# Antibody variants against a DUF551 domain-containing protein

The target is a DUF551 domain-containing protein from Rhodoblastus acidophilus.

Target sequence: MASEWIKLTDRDNGEPIFVNMANALTVQRGNKCSLIWLPTGVDDESTLEVVETPEQIFDLLKLSRAG

Starting antibody, numbered sequentially along each chain: VH: EVQLVESGGGLVQPGGSLRLSCAASGFTLSKRRMHWVRQAPGKGLEWVASILATANLTYYADSVKGRFTISADTSKNTAYLQMNSLRAEDTAVYYCARHESSSGYRRRNMFAYWGQGTLVTVSS VL: DIQMTQSPSSLSASVGDRVTITCRASQDIYNRLAWYQQKPGKAPKLLIYSATSLQSGVPSRFSGSRSGTDFTLTISSLQPEDFATYYCQQSDVLSDAYTFGQGTKVEIK

This is the structural model for those sequences.
Amino acid sequence: MASEWIKLTDRDNGEPIFVNMANALTVQRGNKCSLIWLPTGVDDESTLEVVETPEQIFDLLKLSRAG
Amino acid sequence: EVQLVESGGGLVQPGGSLRLSCAASGFTLSKRRMHWVRQAPGKGLEWVASILATANLTYYADSVKGRFTISADTSKNTAYLQMNSLRAEDTAVYYCARHESSSGYRRRNMFAYWGQGTLVTVSS
Amino acid sequence: DIQMTQSPSSLSASVGDRVTITCRASQDIYNRLAWYQQKPGKAPKLLIYSATSLQSGVPSRFSGSRSGTDFTLTISSLQPEDFATYYCQQSDVLSDAYTFGQGTKVEIK
């Protein structure tokens, strides 16, 4: 089974963060970044801020699936 | 213990330049987003700039773009604000603040740690 | 751009009063709002983050609430040390703007 896990960059500290993109609801473009909406069941907002643009994220997904 | 200490404020003429420093202790500054926030006398708070040094990521308020430059020196654990082409409306107390983040998938964009502030007065 | 409208600009109240301060965002900012207290000559102090979460070390008389784009800071029983100016702050990661409300000065009668 192809992996939906990709390595992204945490926007607060620059450290790698591995995200299962099968859990992502939306990827929203920010200013030199992306906001990934994830389900939590807690509040009406559960987001991850990453340095990668939406295009970079989807390019990484293509590589992971081809892989 | 997390501490932030600003320095470098003073009196400067319009058109002049000044460099502010924010010396950090108790954490690695380059691995945290750091902010400058200013407050003109008798006025409210205004965000100025931010940096995440390890990701080479900087942002500026429109009011200072092209005139101010934020930077960091990891060997000194210090952030800087280089202010050029200063104007009277840049007169303010300048605070540095650390961006707080939560673990996991949640983000809490807030400033829990602030320095004491340094006064910049731009006057002829 | 997101506008934050804070009201009132000032208020006077007695010790023991319930005090309410409101910020309204011009568009949905979810829970991305913080409240700060600032006393003269001091740096701001974080009170509430994520609209409703009480910062460690802040007295429980402070609380935050959200209804859509309307955010409220409540002081349930005003104390003499609560004389200060209060600011809301939004953070819009999409534009990386950090907009503060205009402030509310709370004066003790």
């Amino acid at each position: 089974m192809a992996s939906e896990w990709i390595k992204l960059t945490d926007r607060d500290n620059g450290e790698p963060i591995f995200v299962n993109m099968a859990n992502a609801l939306t990827v929203q473009r920010g200013n030199k970044c992306s906001l990934i909406w994830l389900p939590t069941g807690v509040d009406d907002e559960s987001t991850l801020e990453v340095v990668e643009t939406p295009e970079q994220i989807f390019d990484l997904l293509k590589l992971s699936r081809a892989g | 213990e997390v501490q932030l200490v600003e320095s470098g404020g003073g009196l400067v003429q319009p058109g002049g330049s000044l460099r502010l420093s924010c010396a950090a202790s108790g954490f690695t500054l380059s691995k945290r987003r750091m902010h400058w926030v200013r407050q003109a006398p008798g006025k409210g708070l205004e965000w100025v700039a931010s940096i995440l040094a390890t990701a080479n990521l900087t942002y500026y308020a429109d009011s200072v773009k092209g005139r101010f430059t934020i930077s960091a020196d990891t060997s000194k654990n210090t952030a800087y604000l280089q202010m050029n082409s200063l104007r009277a409306e840049d007169t303010a107390v300048y605070y540095c603040a650390r961006h707080e983040s939560s673990s996991g998938y949640r983000r809490r964009n807030m400033f829990a740690y602030w320095g004491q502030g340094t006064l910049v007065t731009v006057s002829s | 751009d997101i506008q934050m409208t804070q009201s009132p600009s000032s208020l006077s109240a007695s010790v023991g009063d319930r005090v309410t301060i409101t910020c309204r965002a011009s568009q949905d900012i979810y829970n991305r709002l913080a409240w700060y207290q600032q006393k003269p000559g001091k740096a701001p102090k974080l009170l509430i983050y994520s609209a409703t979460s009480l910062q460690s070390g802040v007295p429980s008389r402070f609380s935050g609430s959200r209804s859509g784009t309307d955010f409220t800071l409540t002081i349930s029983s005003l104390q003499p040390e609560d004389f200060a100016t209060y600011y809301c702050q939004q953070s819009d990661v999409l534009s990386d703007a950090y907009t503060f409300g205009q402030g509310t000065k709370v004066e003790i009668k």

All structures and binding effects described here came from computation, not from measurement.

1. With heavy-chain K31R/R107Q and light-chain D96Y, predicted affinity fell relative to the starting design. Heavy-chain R31 gained a salt bridge to target E15, but Q107 gave up the arginine's bridges to target D10 and D12 and only rested against target E49. Light-chain Y96 touched target R11 without the aspartate's charge pairing. The lost salt bridges probably outweighed the new one.

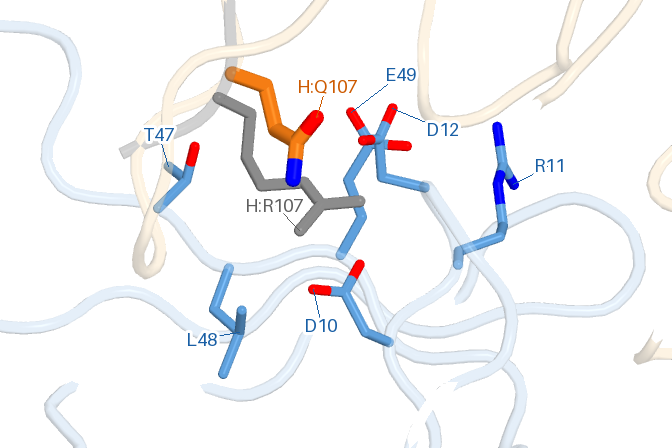
Heavy-chain R107Q near target D10, D12 and E49, with the old side chain gray, the new one orange and target residues blue. Only one of the repeated predictions is pictured each time, with dashes for its possible hydrogen bonds; the text goes by what most predictions agree on, which may be fewer bonds.

2. Heavy-chain L52G/Y105N/R108N brought a predicted loss. L52 had lain against target R11, D12 and N13, and Y105 against target L38, while R108 had no stable partner. The variant could not be placed reliably, so its contacts are unknown, but removing two large packing side chains is a plausible cause.

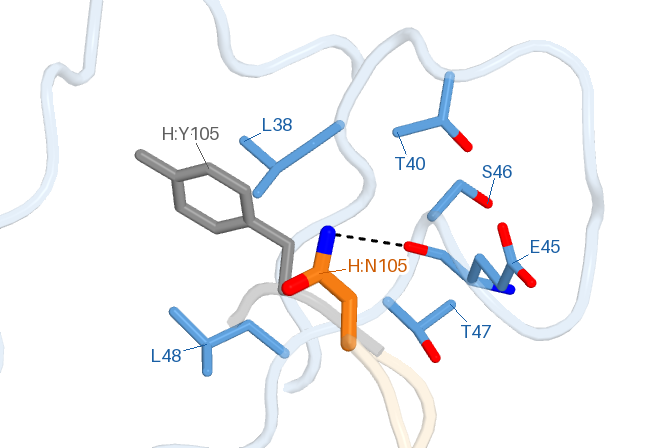
Heavy-chain Y105N beside target L38, T40 and T47.

3. Computed binding went down sharply with heavy-chain L52R/N109A. No dependable model of the complex emerged. Alanine could not keep N109's hydrogen bond to target E49, and arginine at 52 would have put a long, positive side chain near target R11. Either might have hurt.

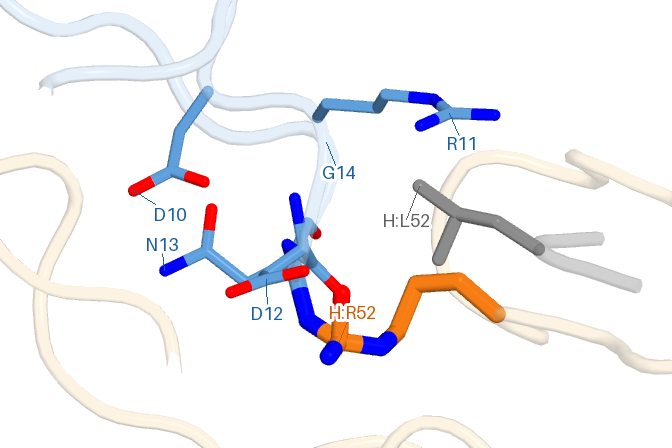
Heavy-chain L52R beside target R11, D12 and N13.

4. Heavy-chain Y105F/N109H left predicted affinity about level. F105 still met target L38, suggesting that this contact did not need the tyrosine hydroxyl. H109 preserved the hydrogen bond to target E49, as histidine's ring nitrogens allow. The starting design remained the running best.

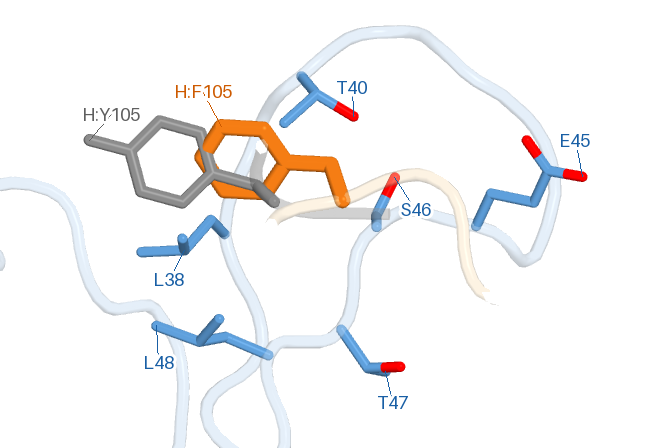
Heavy-chain Y105F near target L38 and T47.

5. Heavy-chain R33Y/R107L with light-chain V93Y produced a large predicted loss. The two arginines had supplied salt bridges to target D10, D12 and E49, which neither replacement could form. Light-chain V93 had sat against target R11, L35 and E49. The new binding geometry was too uncertain to show which change mattered.

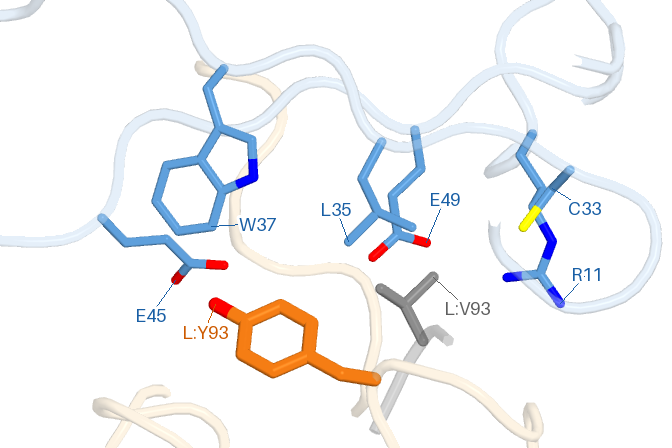
Light-chain V93Y among target R11, L35 and E49.

6. The modelled interaction got weaker with heavy-chain Y59F/Y105V. Y59 had hydrogen-bonded to target R11 and the backbone of target N31, and phenylalanine lacks the hydroxyl for such bonds. Valine at 105 offered less reach toward target L38. Both explanations are tentative because the variant had no trustworthy placement.

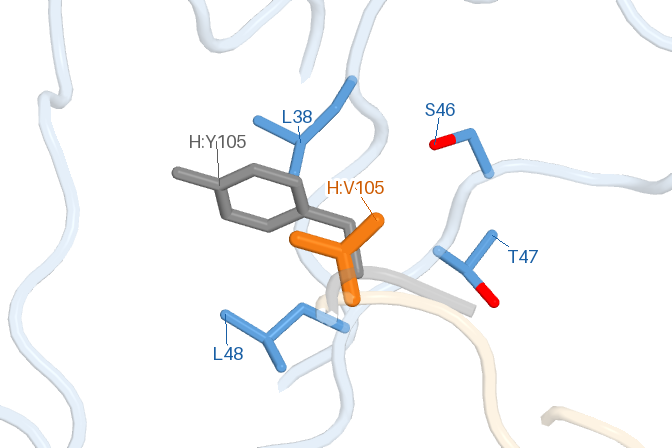
Heavy-chain Y105V near target L38 and L48.

7. Predicted affinity fell steeply for heavy-chain R33G/L57A/Y105R, and its position on the target was unresolved. Glycine removed the side chain that had bridged to target D12 and E49, and alanine shortened the one lying against target K32. Arginine introduced charge beside hydrophobic target L38. Their separate costs could not be told apart.

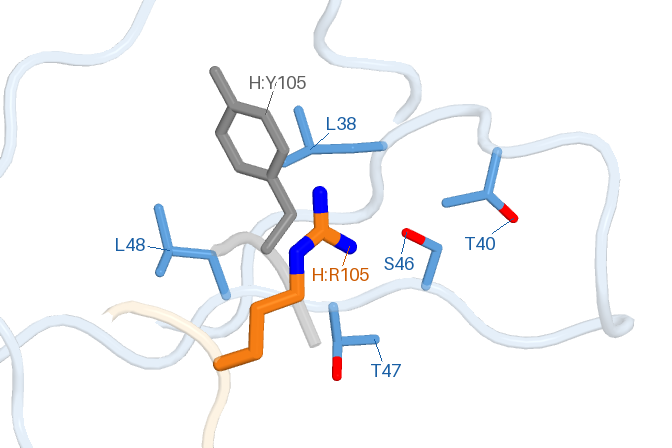
Heavy-chain Y105R near target L38 and T47, with the variant overlaid on the earlier design's pose.

8. Heavy-chain A55V/T58I gave a predicted gain. A55 had only grazed target V51, whereas V55 also brushed target T9 and G14. I58 kept the hydrogen bond to target K32, which used the antibody's backbone. Heavy-chain R107 added a bond to the backbone of target E49. The branched hydrophobic side chains may have improved the loop's fit, although the direct contacts changed little. Both mutations entered the running best.

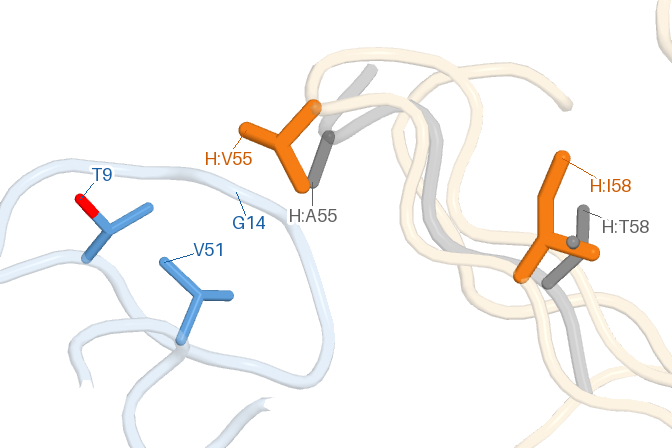
Heavy-chain A55V/T58I with target T9, G14 and V51.

9. Computed binding went up with heavy-chain T54N/E100D. In the running best, T54 only skimmed target N13 and G14. N54 hydrogen-bonded to the N13 backbone, restoring a bond seen in the starting design, perhaps through its longer reach. D100 lost the glutamate's faint contact with target D12, possibly easing repulsion between the acids. Elsewhere, heavy-chain K31 gained a salt bridge to target E15, while heavy-chain H99 and R107 each lost a hydrogen bond. The pair was carried forward.

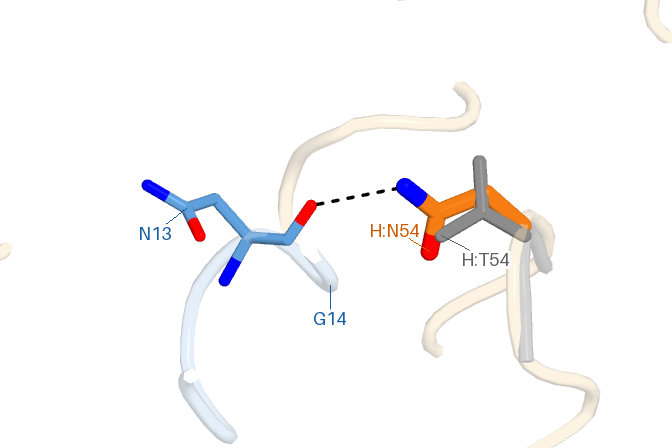
Heavy-chain T54N beside target N13 and G14.

10. A large predicted loss followed heavy-chain Y59A/S101H. A59 retained none of the tyrosine's contacts with target R11, N31 and K32. H101 still touched target D12 but lacked the serine's hydrogen bond. Backbone bonds from heavy-chain I58 to target K32 and from light-chain S95 to target N31 also disappeared, suggesting that the tyrosine had helped seat this whole target loop.

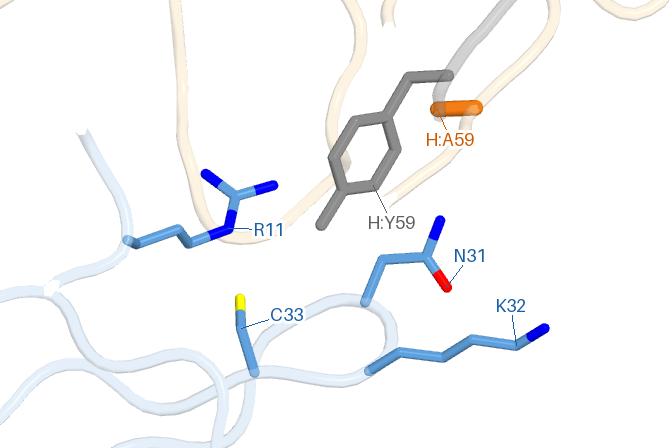
Heavy-chain Y59A facing target R11, N31 and K32.

11. Heavy-chain L52F/S101N with light-chain V93F made the modelled interaction much weaker. Both phenylalanines touched more of the target, F52 adding G14 and F93 adding G30, C33 and S34. However, N101 lost the hydrogen bond to target D12. Also gone were the links from heavy-chain K31 and N54 to target E15 and N13, and from light-chain L94 to target N31. The extra bulk may have displaced these polar pairs.

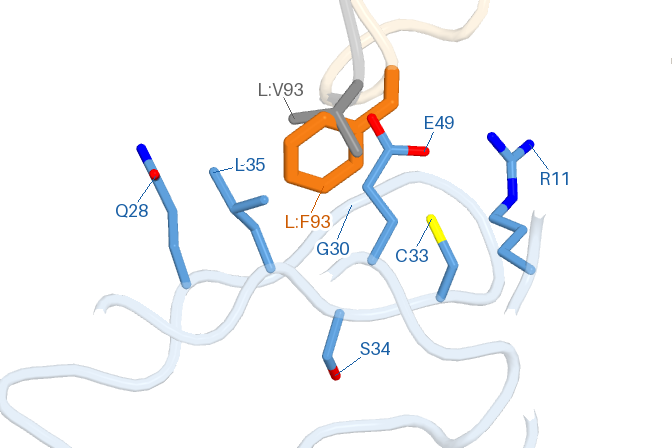
Light-chain V93F near target G30, C33, S34, L35 and E49.

12. Computed binding hardly moved with heavy-chain R106S and light-chain V93Y. Heavy-chain position 106 stayed peripheral, glancing off target T47 instead of S46. Light-chain Y93 kept contact with target L35 but not E49. Elsewhere, a gained contact with target L38 accompanied lost bonds to target D12 and N31. A ring at 93 was therefore tolerable in this setting, but neither mutation was kept.

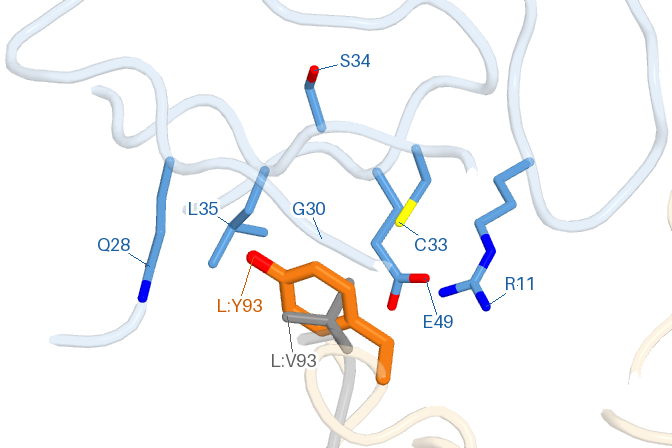
Light-chain V93Y near target L35 and E49.

13. For heavy-chain N54G/L57F, predicted affinity fell. Glycine gave up the hydrogen bond to the backbone of target N13. F57 added target V51 to the leucine's contacts with target R11 and K32, but light-chain L94 and S95 lost their backbone bonds to target N31. The broader packing apparently did not make up for the missing hydrogen bonds.

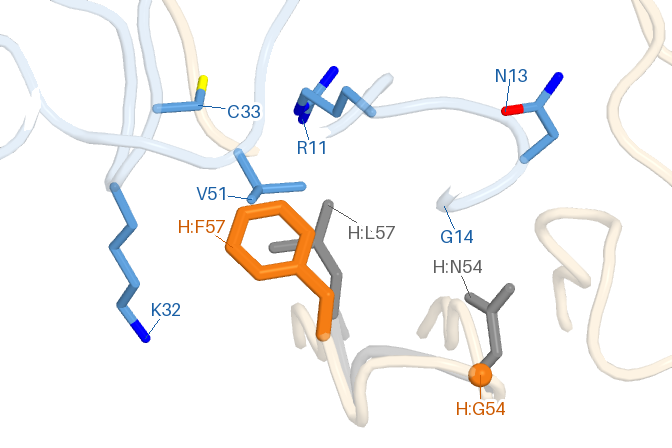
Heavy-chain N54G/L57F with target R11, N13, K32 and V51.

14. Heavy-chain R33F/R107F sent computed binding down. F33 lay against target R11 and F107 against target T47 and E49, but the arginines' salt bridges to target D12 and E49 were gone. Light-chain L94 and S95 also lost their bonds to target N31. Nonpolar rings were probably a poor match for this highly charged surface.

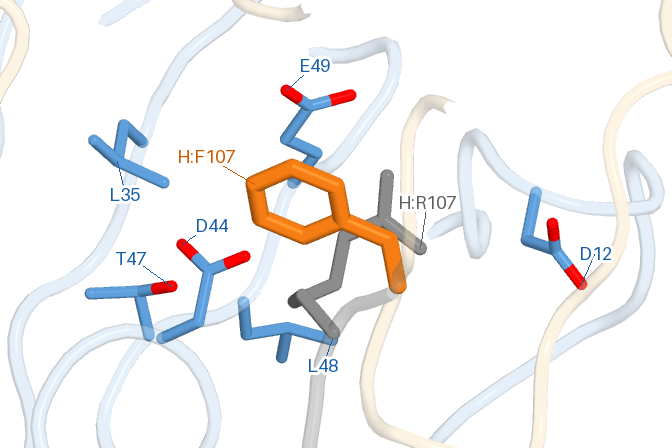
Heavy-chain R107F near target D12, T47 and E49.

15. The modelled interaction got stronger with heavy-chain K31N/R33Q and light-chain D96G. Heavy-chain N31 replaced a salt bridge to target E15 with a hydrogen bond. Q33 surrendered its bridges to target D12 and E49, but bonded to the backbone of target R11 and no longer placed positive charge beside it. Light-chain G96 lost its bridge to target R11. Relief of repulsion, with polar contact preserved, may explain the result, though no mutation was tested alone. All three joined the running best.

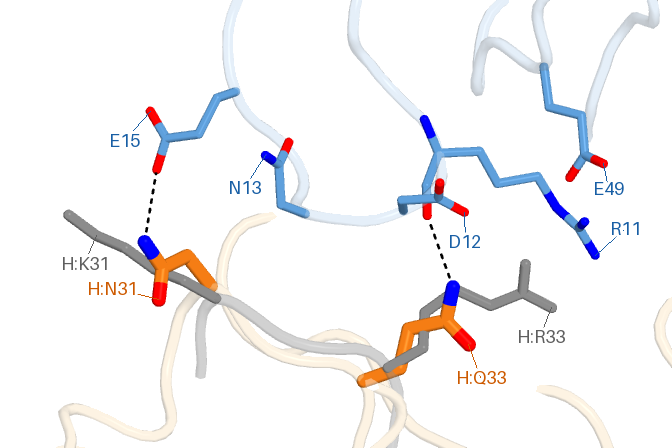
Heavy-chain K31N/R33Q with target R11, D12, E15 and E49.

16. Heavy-chain Y105F with light-chain V93P brought no clear change in predicted affinity. F105 left target L38 and only grazed target E45. P93 kept contact with target E49, adding target L35 and a backbone hydrogen bond to target N31. Light-chain Y30, N31 and R32 lost packing against target D43 and D44. These shifts may have cancelled out, and the running best stood.

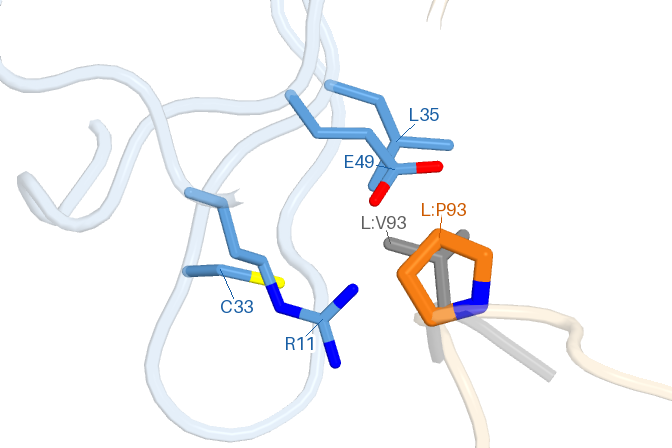
Light-chain V93P near target L35 and E49.

17. Predicted affinity dropped far with heavy-chain L52P and light-chain N31P. The original residues had rested against target N13 and D44, respectively. Proline restricts the backbone and removes its hydrogen-bond donor, so either binding loop may have been distorted. The modelled complex was too uncertain to confirm this.

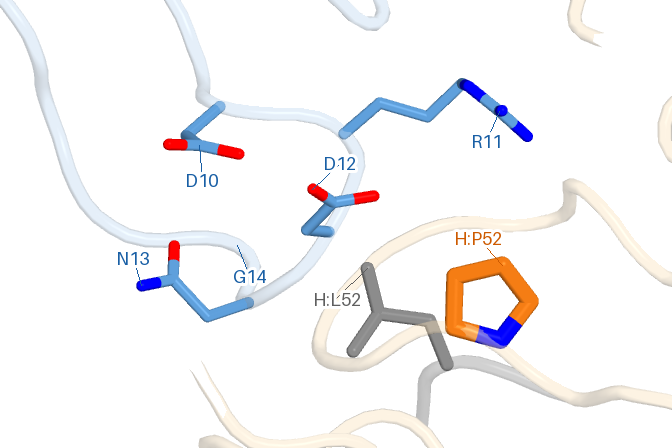
Heavy-chain L52P beside target R11, D12 and N13.

The best design overall was variant 15, carrying heavy-chain K31N/R33Q/T54N/A55V/T58I/E100D and light-chain D96G. Its predicted binding was far better than the starting design's, with moderate confidence in the interface.

Final sequence: VH: EVQLVESGGGLVQPGGSLRLSCAASGFTLSNRQMHWVRQAPGKGLEWVASILANVNLIYYADSVKGRFTISADTSKNTAYLQMNSLRAEDTAVYYCARHDSSSGYRRRNMFAYWGQGTLVTVSS VL: DIQMTQSPSSLSASVGDRVTITCRASQDIYNRLAWYQQKPGKAPKLLIYSATSLQSGVPSRFSGSRSGTDFTLTISSLQPEDFATYYCQQSDVLSGAYTFGQGTKVEIK

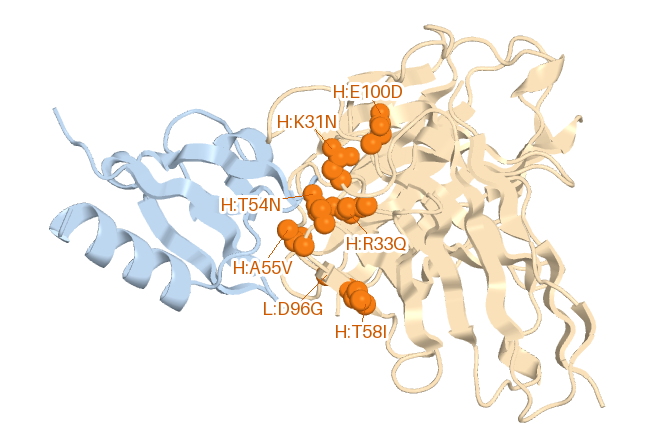
The final complex, with the target pale blue, the antibody pale orange and side chains that differ from the start as orange spheres.

The predictions favored a close fit to target R11–E15 and N31–K32. Heavy-chain Y59 spanned both stretches with its ring and hydroxyl, supported by leucines at 52 and 57 and a small serine at 101. Every variant replacing one of these had weaker predicted binding, although always alongside other mutations. Neutral amides at heavy-chain 31, 33 and 54 suited target E15 and the backbones of target R11 and N13. The favored design also had branched hydrophobic residues at heavy-chain 55 and 58, and backbone bonds from heavy-chain I58 to target K32 and from light-chain L94 and S95 to target N31.

On the other side of the site, light-chain Y30 lay against target W37, and light-chain R32 and R66 paired with target D44 and D43. Heavy-chain 105, near target L38, tolerated tyrosine or phenylalanine, and light-chain 93 tolerated several shapes. The predictions argued against changing heavy-chain L52, Y59 or R107, although R107 had no steady contact in the final model. They also disfavored aromatic rings at heavy-chain 33, and extra bulk gained at the expense of hydrogen bonds to target N13 and N31.